A phenylalanine on a loop, close to a second one on a strand, gives this site its aromatic character. The target is a MoaD/ThiS family protein from Aminivibrio, and the binder is a nanobody. All structures here are models, and every statement about binding is a prediction drawn from them, not a measurement.

Target: MQYTVRFFGVLAMNLGVTSGEAVVLELPENPVYGDVLDGIRERFAGHIPPSMWDEEAGCLHRGILAFGADGKFLARNRDLPLPGGGEVRFHLPLSGG

Starting nanobody: QVQLQESGGGLVQPGGSLRLSCAASGSISDFLFMGWYRQAPGKQRELVAAISSRDSTAYADSVKGRFTISRDNAKNTVYLQMNSLKPEDTAVYYCTALDEETHVFYWGQGTQVTVSS

Here is the predicted structure of the unmutated complex.
Amino acid sequence: MQYTVRFFGVLAMNLGVTSGEAVVLELPENPVYGDVLDGIRERFAGHIPPSMWDEEAGCLHRGILAFGADGKFLARNRDLPLPGGGEVRFHLPLSGG
Amino acid sequence: QVQLQESGGGLVQPGGSLRLSCAASGSISDFLFMGWYRQAPGKQRELVAAISSRDSTAYADSVKGRFTISRDNAKNTVYLQMNSLKPEDTAVYYCTALDEETHVFYWGQGTQVTVSS
């Protein structure tokens, strides 16, 4: 199935997309958060800086916040159901603005 | 521009408590979320806790059950209640807020928390 994610700020720049741009992933049926994370890794293979990824957890780095359009945070747990609002948004707070 | 002002840091013994405050110059309702990050010497800045405009919260695993984030009714001040403090909680704690329209982060200047006997 198709699913939308968005990356903002430096995350978008690192992945070669525009900040806030809809990125459409091809996921298996009845996806969970881990499928989204795997879809990101496949879509951007070769462009993900090592600092963005946590190989042990199979998730994005712990400084990156995942946030549903329904206003809910997603913890770094691959088994989570997807949030309401039909997409996940990713932010990395940086110092200095 | 939004300005964030932290307060409440200090020196405390292990097992002690501190309450951090962060006041925003604009309305908190204009932010998607506000939160606290910390940075210890030689380490990367890491999430401590965040609270969204819809009161969803996020916590680092290392602080769950000990720290609580909240905000006032006017939604322009966020608090971090830190209980059962440990030496590994020693860091500079930074308040941050994510602007709803621009998706730009604002940061405070940081407040030092030192947990030591």

Numbering runs sequentially along each chain, with no antibody scheme. The loop phenylalanine is target F73, near L65 and F67 on a strand. The site also includes target F8, H91 and P93. Mutations are always in the nanobody, and each variant is compared with the parent sequence, the best design up to that point.

## A hydroxyl at 105

What does F105Y do in CDR3, where the phenylalanine lies against target H91, L92 and P93? The variant ranks about the same and is not kept. Tyrosine forms a hydrogen bond to target H91 and keeps P93 but loses L92, so the changes may cancel.

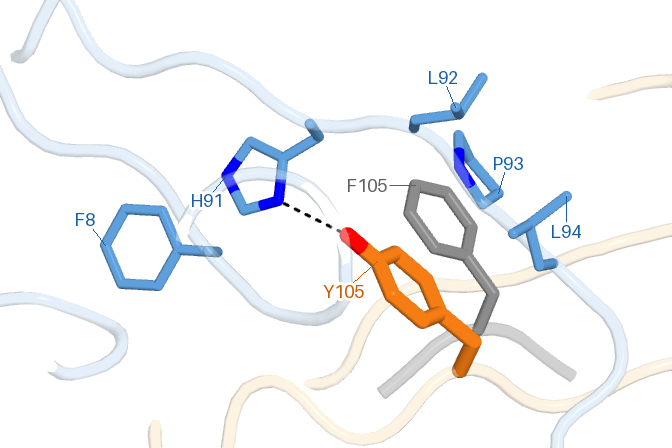
F105Y beside target H91, L92 and P93, with the old side chain in gray, the new one in orange and target residues in blue. Here and below, any dashes link polar atoms that lie close in one sampled model; only those that persist from model to model count as bonds in the text.

## A change in each CDR

How does L32K/A50Q/L98F fare, given that L32 grazes target F67, A50 rests on target F73 and L98 meets target H91? It is predicted to bind far worse, and the parent sequence stays. No reliable pose emerges. Glutamine may crowd the space beside target F73, but the mutations cannot be judged separately.

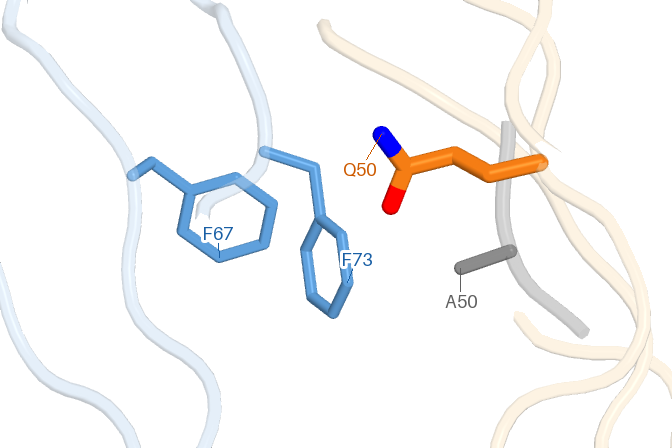
A50Q with target F67 and F73.

## Tyrosine, histidine and methionine

F33 sits against target L65 and F73, T57 only brushes F73, and L98 touches target H91, so what follows from F33Y/T57H/L98M? The combination is expected to hurt and is dropped. Its placement on the target is uncertain, leaving no contacts to explain the result.

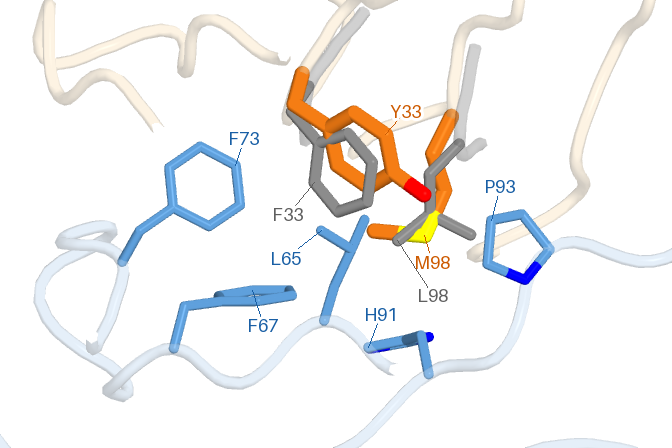
F33Y and L98M with target L65, F67, F73 and H91.

## The arginine in CDR2

What happens when R54V removes an arginine that hydrogen-bonds to the backbone of target D70? The variant ranks better and becomes the parent sequence. Valine settles against target G71, while nanobody S52 loses contact with target F67. Glycine leaves the backbone accessible, and a compact side chain may fit there at less cost than holding a flexible arginine in place.

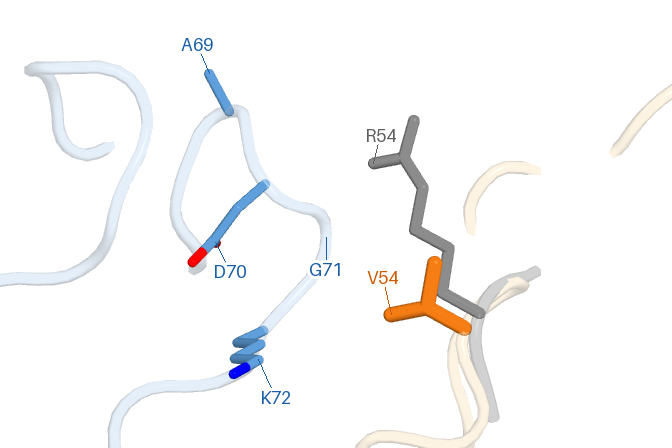
R54V beside target D70, G71 and K72.

## Two leucines and an aspartate

In this parent sequence, F33 touches target L65, F67 and F73, T57 skims F73, and F105 covers target H91, L92 and P93. What does F33L/T57D/F105L do?

It is predicted to bind better, and all three mutations carry forward. L33 reaches target F67, F73 and H91, L105 keeps H91 and P93, and D57 remains marginal. Nanobody L32 moves from target F67 to F8, A50 meets target L65, and D61 forms a salt bridge with target R62, although some contacts of nanobody S52 and H103 disappear. Smaller side chains may let the binder settle differently, but this variant alone cannot assign the credit.

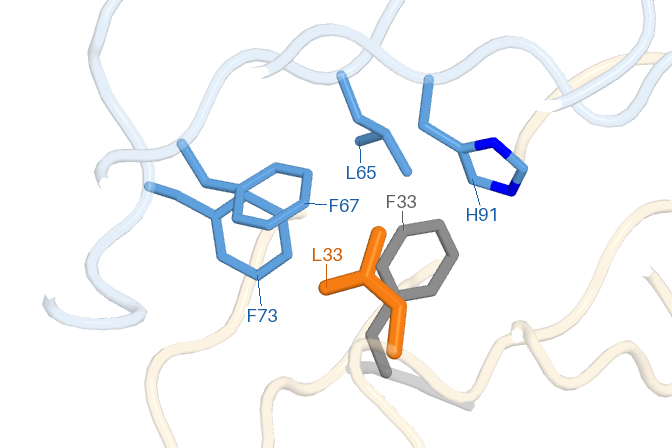
F33L with target L65, F67, F73 and H91, the old binder overlaid on the new pose.

## Positions 50, 57 and 103

A50 now contacts target L65, D57 hardly meets target F73, and H103 lies against target F8 and G20 while hydrogen-bonding to the S19 backbone. How does A50E/D57I/H103L compare?

It ranks far worse and is set aside. The model finds no dependable pose. A charge beside target L65 could be costly, as could losing the histidine's hydrogen bond, but neither is tested alone.

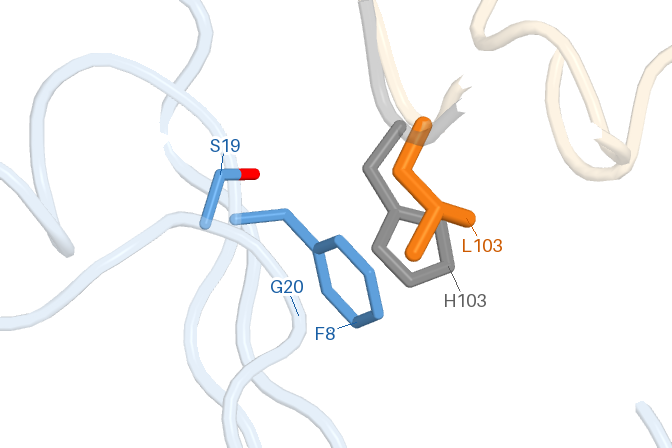
H103L near target F8, S19 and G20, the variant overlaid on the earlier design's pose.

## Phenylalanine at 33

What if L33F restores the original ring where leucine touches target F67, F73 and H91? This is expected to hurt greatly, so L33 stays. The ring keeps those partners and adds target L65 and P93, but the nanobody loses its L32 contact with target F8, its A50 contact with L65 and the salt bridge to R62. The extra bulk seems to shift the wider interface, which shows that a residue can touch more and still serve the design less well.

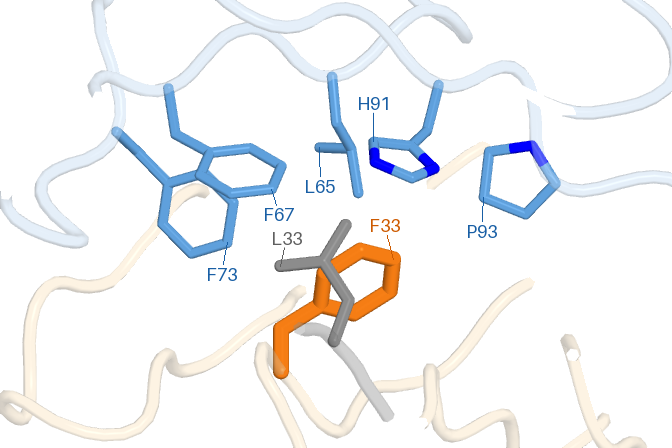
L33F among target L65, F67, F73, H91 and P93.

## Larger side chains around target F73

L33 contacts target F67, F73 and H91, S56 touches target K72 and hydrogen-bonds to the F73 backbone, and A58 rests on F73. What comes of enlarging them all with L33F/S56T/A58Y?

Predicted binding is far worse, and the variant is discarded. No trustworthy pose is found. L33F alone already carries a large penalty, so little can be learned about the other two mutations.

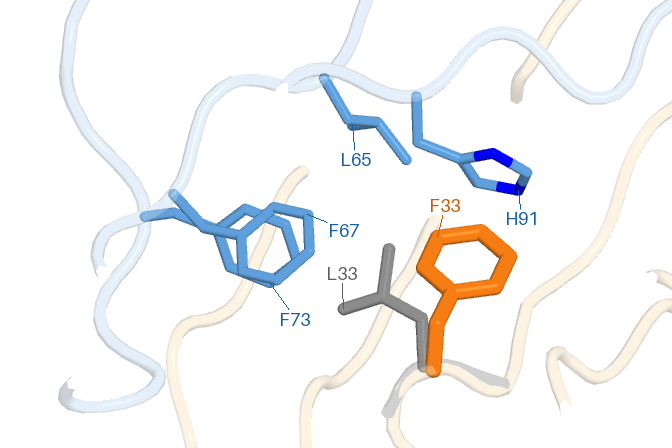
L33F with target L65, F67, F73 and H91, the variant overlaid on the earlier design's pose.

## Tyrosine in place of leucine

How does L105Y affect a position where leucine lies on target H91 and P93? It ranks far worse, and leucine remains. Tyrosine keeps both partners, but nanobody L32, L33 and A50 lose target F8, H91 and L65, respectively. The earlier F105Y exchanged one ring for another, whereas here a ring replaces a smaller residue and may disturb the fit around it.

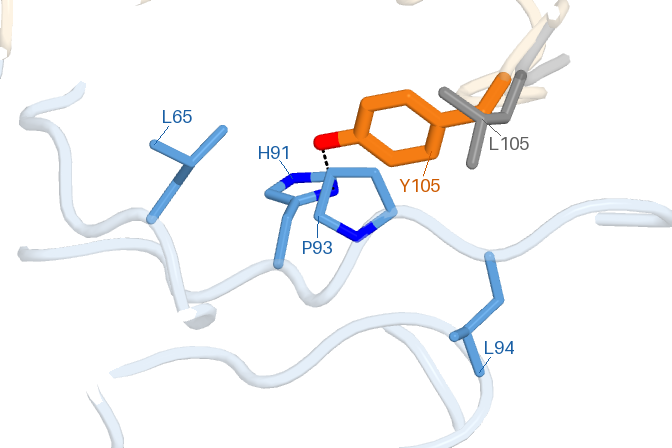
L105Y near target H91, P93 and L94, the old binder overlaid on the new pose.

## Serine at 33

What does L33S do to the position that spans target F67, F73 and H91? The variant is predicted to bind far worse and is not adopted. Serine retains only target F73, nanobody L32 and L98 leave target F8, and the salt bridge is lost. A small polar side chain probably leaves this aromatic patch underfilled.

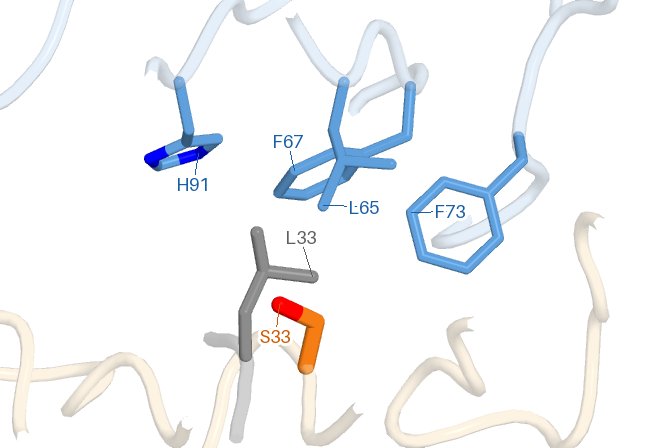
L33S with target L65, F67, F73 and H91.

## Leucine at 50

A50 rests against target L65, so what is the effect of A50L? It is expected to hurt badly, and alanine stays. The complex has no convincing pose. Since leucine is also nonpolar, lack of room is the likely cause, which would fit the earlier variants carrying glutamine and glutamate here.

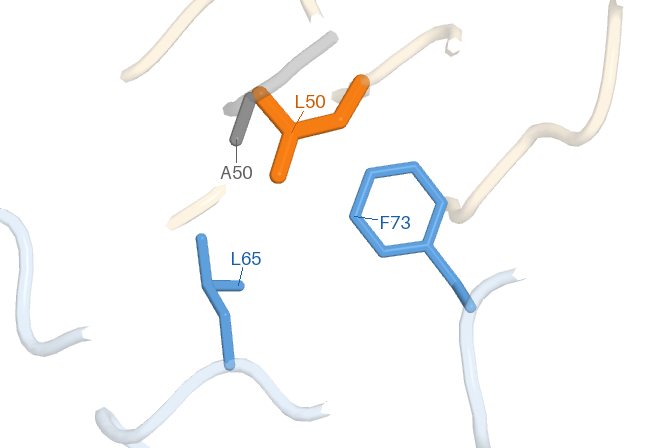
A50L beside target L65 and F73.

## Reshaping CDR1

L32 touches target F8, L33 meets target F67, F73 and H91, and D57 lies at the fringe of F73. Where does L32F/L33I/D57N rank?

It ranks far worse, leaving the parent sequence unchanged. F32 finds no stable partner, I33 keeps target F67 and F73 but misses H91, and N57 stays peripheral. The salt bridge and the hydrogen bond to target S19 also disappear. The CDR1 changes are plausible causes, though neither is isolated.

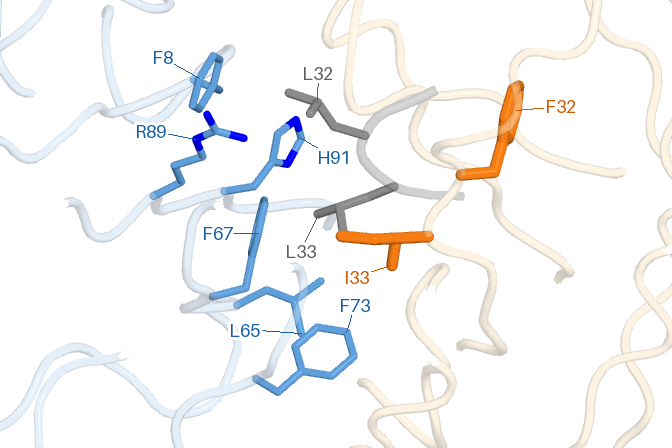
L32F and L33I with target F8, F67, F73 and H91.

## Valine at 33

What about L33V, which shortens the side chain touching target F67, F73 and H91? The prediction is for far worse binding, so it is not kept. The pose is unresolved and offers no contacts to inspect. Valine is shorter and branches next to the backbone, so it may lack leucine's reach.

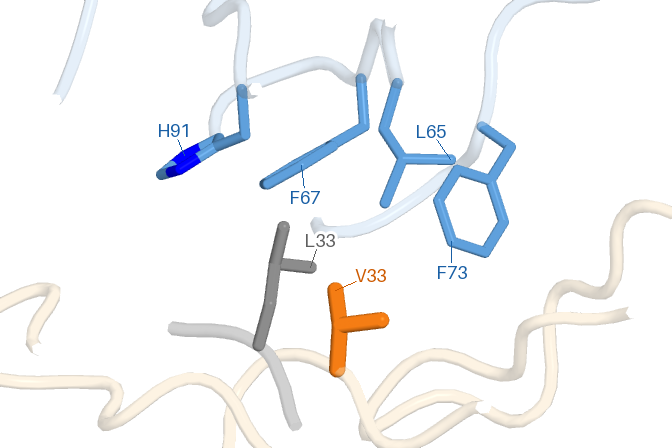
L33V with target L65, F67, F73 and H91.

## Polar changes in CDR2

I51 just grazes target F73, S52 touches target G71 and hydrogen-bonds to its backbone, and S56 contacts target K72 and the F73 backbone. What does I51N/S52D/S56E bring?

It is expected to hurt severely and is dropped. No credible pose appears. Carboxylates normally cannot donate hydrogen bonds as serine does, and they would sit near the acidic target D70. I51N might also unsettle the nanobody's own packing.

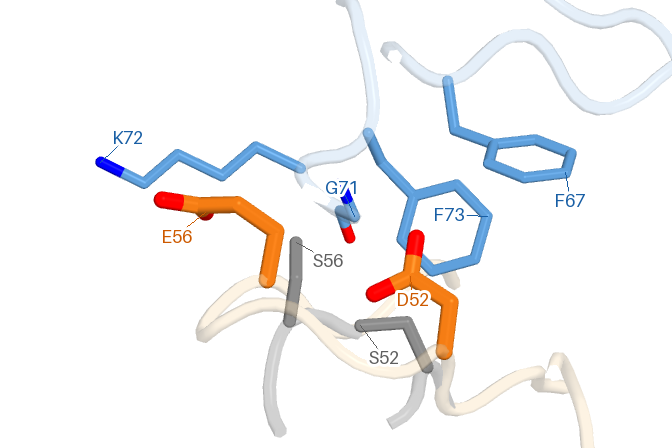
S52D and S56E near target G71, K72 and F73, the variant overlaid on the earlier design's pose.

## Threonine at 52

How does S52T alone fare, where serine touches target G71 and hydrogen-bonds to its backbone? The variant ranks better and becomes the parent sequence. Threonine preserves both interactions and also reaches target F73. Its added methyl group probably supplies nonpolar contact while the hydroxyl keeps its role.

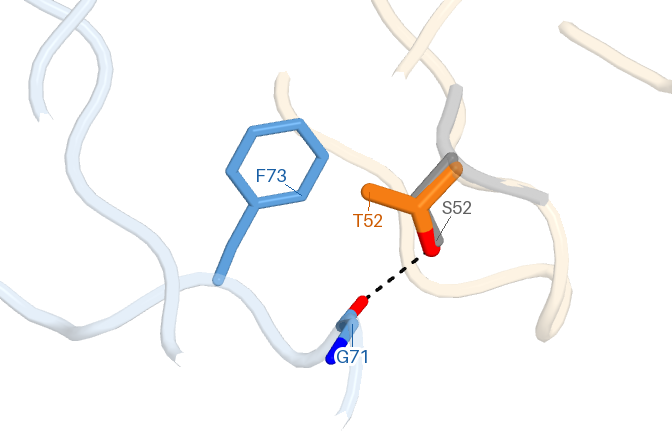
S52T with target G71 and F73.

## Position 105 with T52 present

With L105 still on target H91 and P93, what does L105Y do in this background? It is predicted to bind far worse, and L105 is retained. Tyrosine hydrogen-bonds to target H91, yet nanobody L33 loses H91, and L32 and L98 lose target F8. The new bond apparently cannot offset the disturbance from the ring.

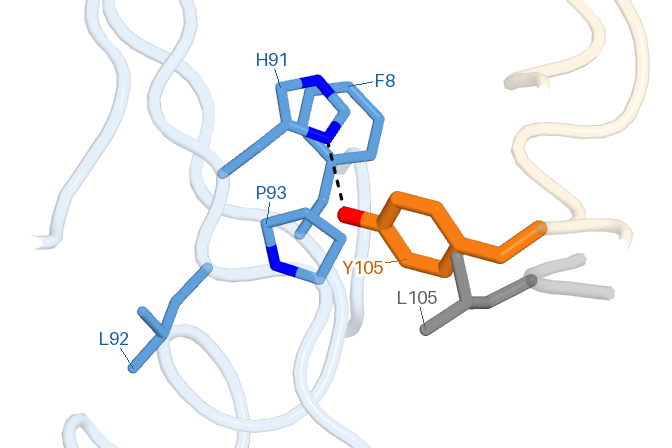
L105Y with target F8, H91, L92 and P93.

## Position 33 with T52 present

L33 now contacts target F67 and H91, so how does L33F compare here? It ranks far worse, and the parent sequence stands. The ring touches target L65, F67, F73 and P93 but not H91. Nanobody L32 and L98 leave target F8, and H103 loses its bond to target S19, again suggesting that bulk here displaces neighboring contacts.

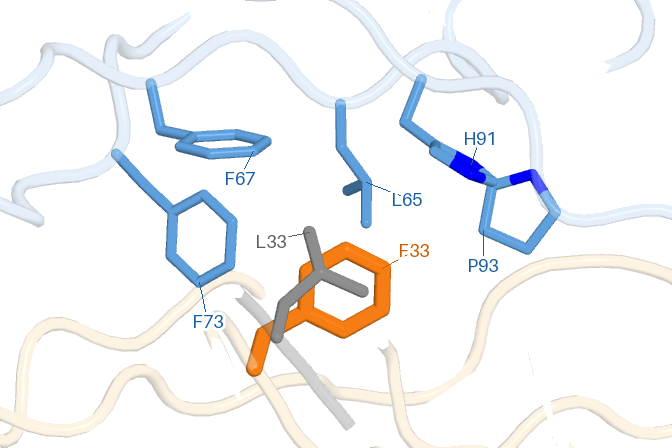
L33F among target L65, F67, F73, H91 and P93.

## What this target wants

The best design carries F33L/S52T/R54V/T57D/F105L. It is predicted to bind far better than the starting nanobody, with moderate confidence in the modeled interface.

Final nanobody: QVQLQESGGGLVQPGGSLRLSCAASGSISDFLLMGWYRQAPGKQRELVAAITSVDSDAYADSVKGRFTISRDNAKNTVYLQMNSLKPEDTAVYYCTALDEETHVLYWGQGTQVTVSS

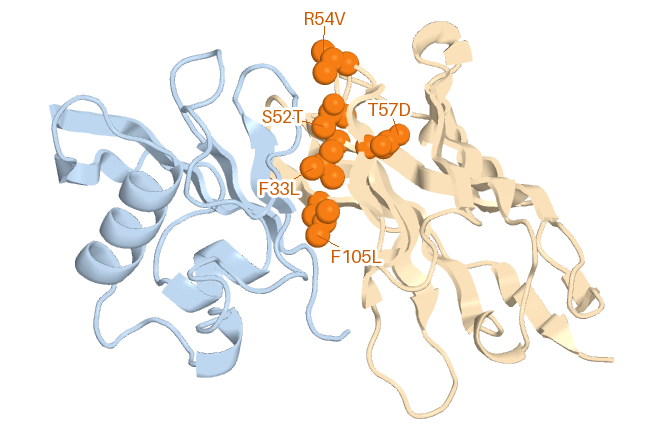
The final complex, with the target in pale blue, the binder in pale orange and side chains that differ from the start as orange spheres.

The predictions favor medium-sized nonpolar side chains over the target's strands. Nanobody L33 bridges target F67 and H91, L105 covers H91 and P93, and L32 and L98 meet F8. The contact between nanobody L32 and target F8 is lost in every lower-ranked variant that has a clear pose.

Along the target's G71 to F73 loop, they favor compact residues: alanine at nanobody 50, valine at 54, and threonine at 52 for both a backbone hydrogen bond and nonpolar contact. Nanobody S56 and A58 also line this loop, H103 bonds to target S19, D61 pairs with target R62, and framework Y37, R45 and W107 gather around target P93 and L94. None of these supporting residues is tested alone, nor is D57.

The changes to avoid, on these predictions, are phenylalanine, serine or valine in place of L33, tyrosine in place of L105, and extra bulk at 50. Acidic residues at 52 and 56 look unfavorable too, though that evidence comes from a combined variant.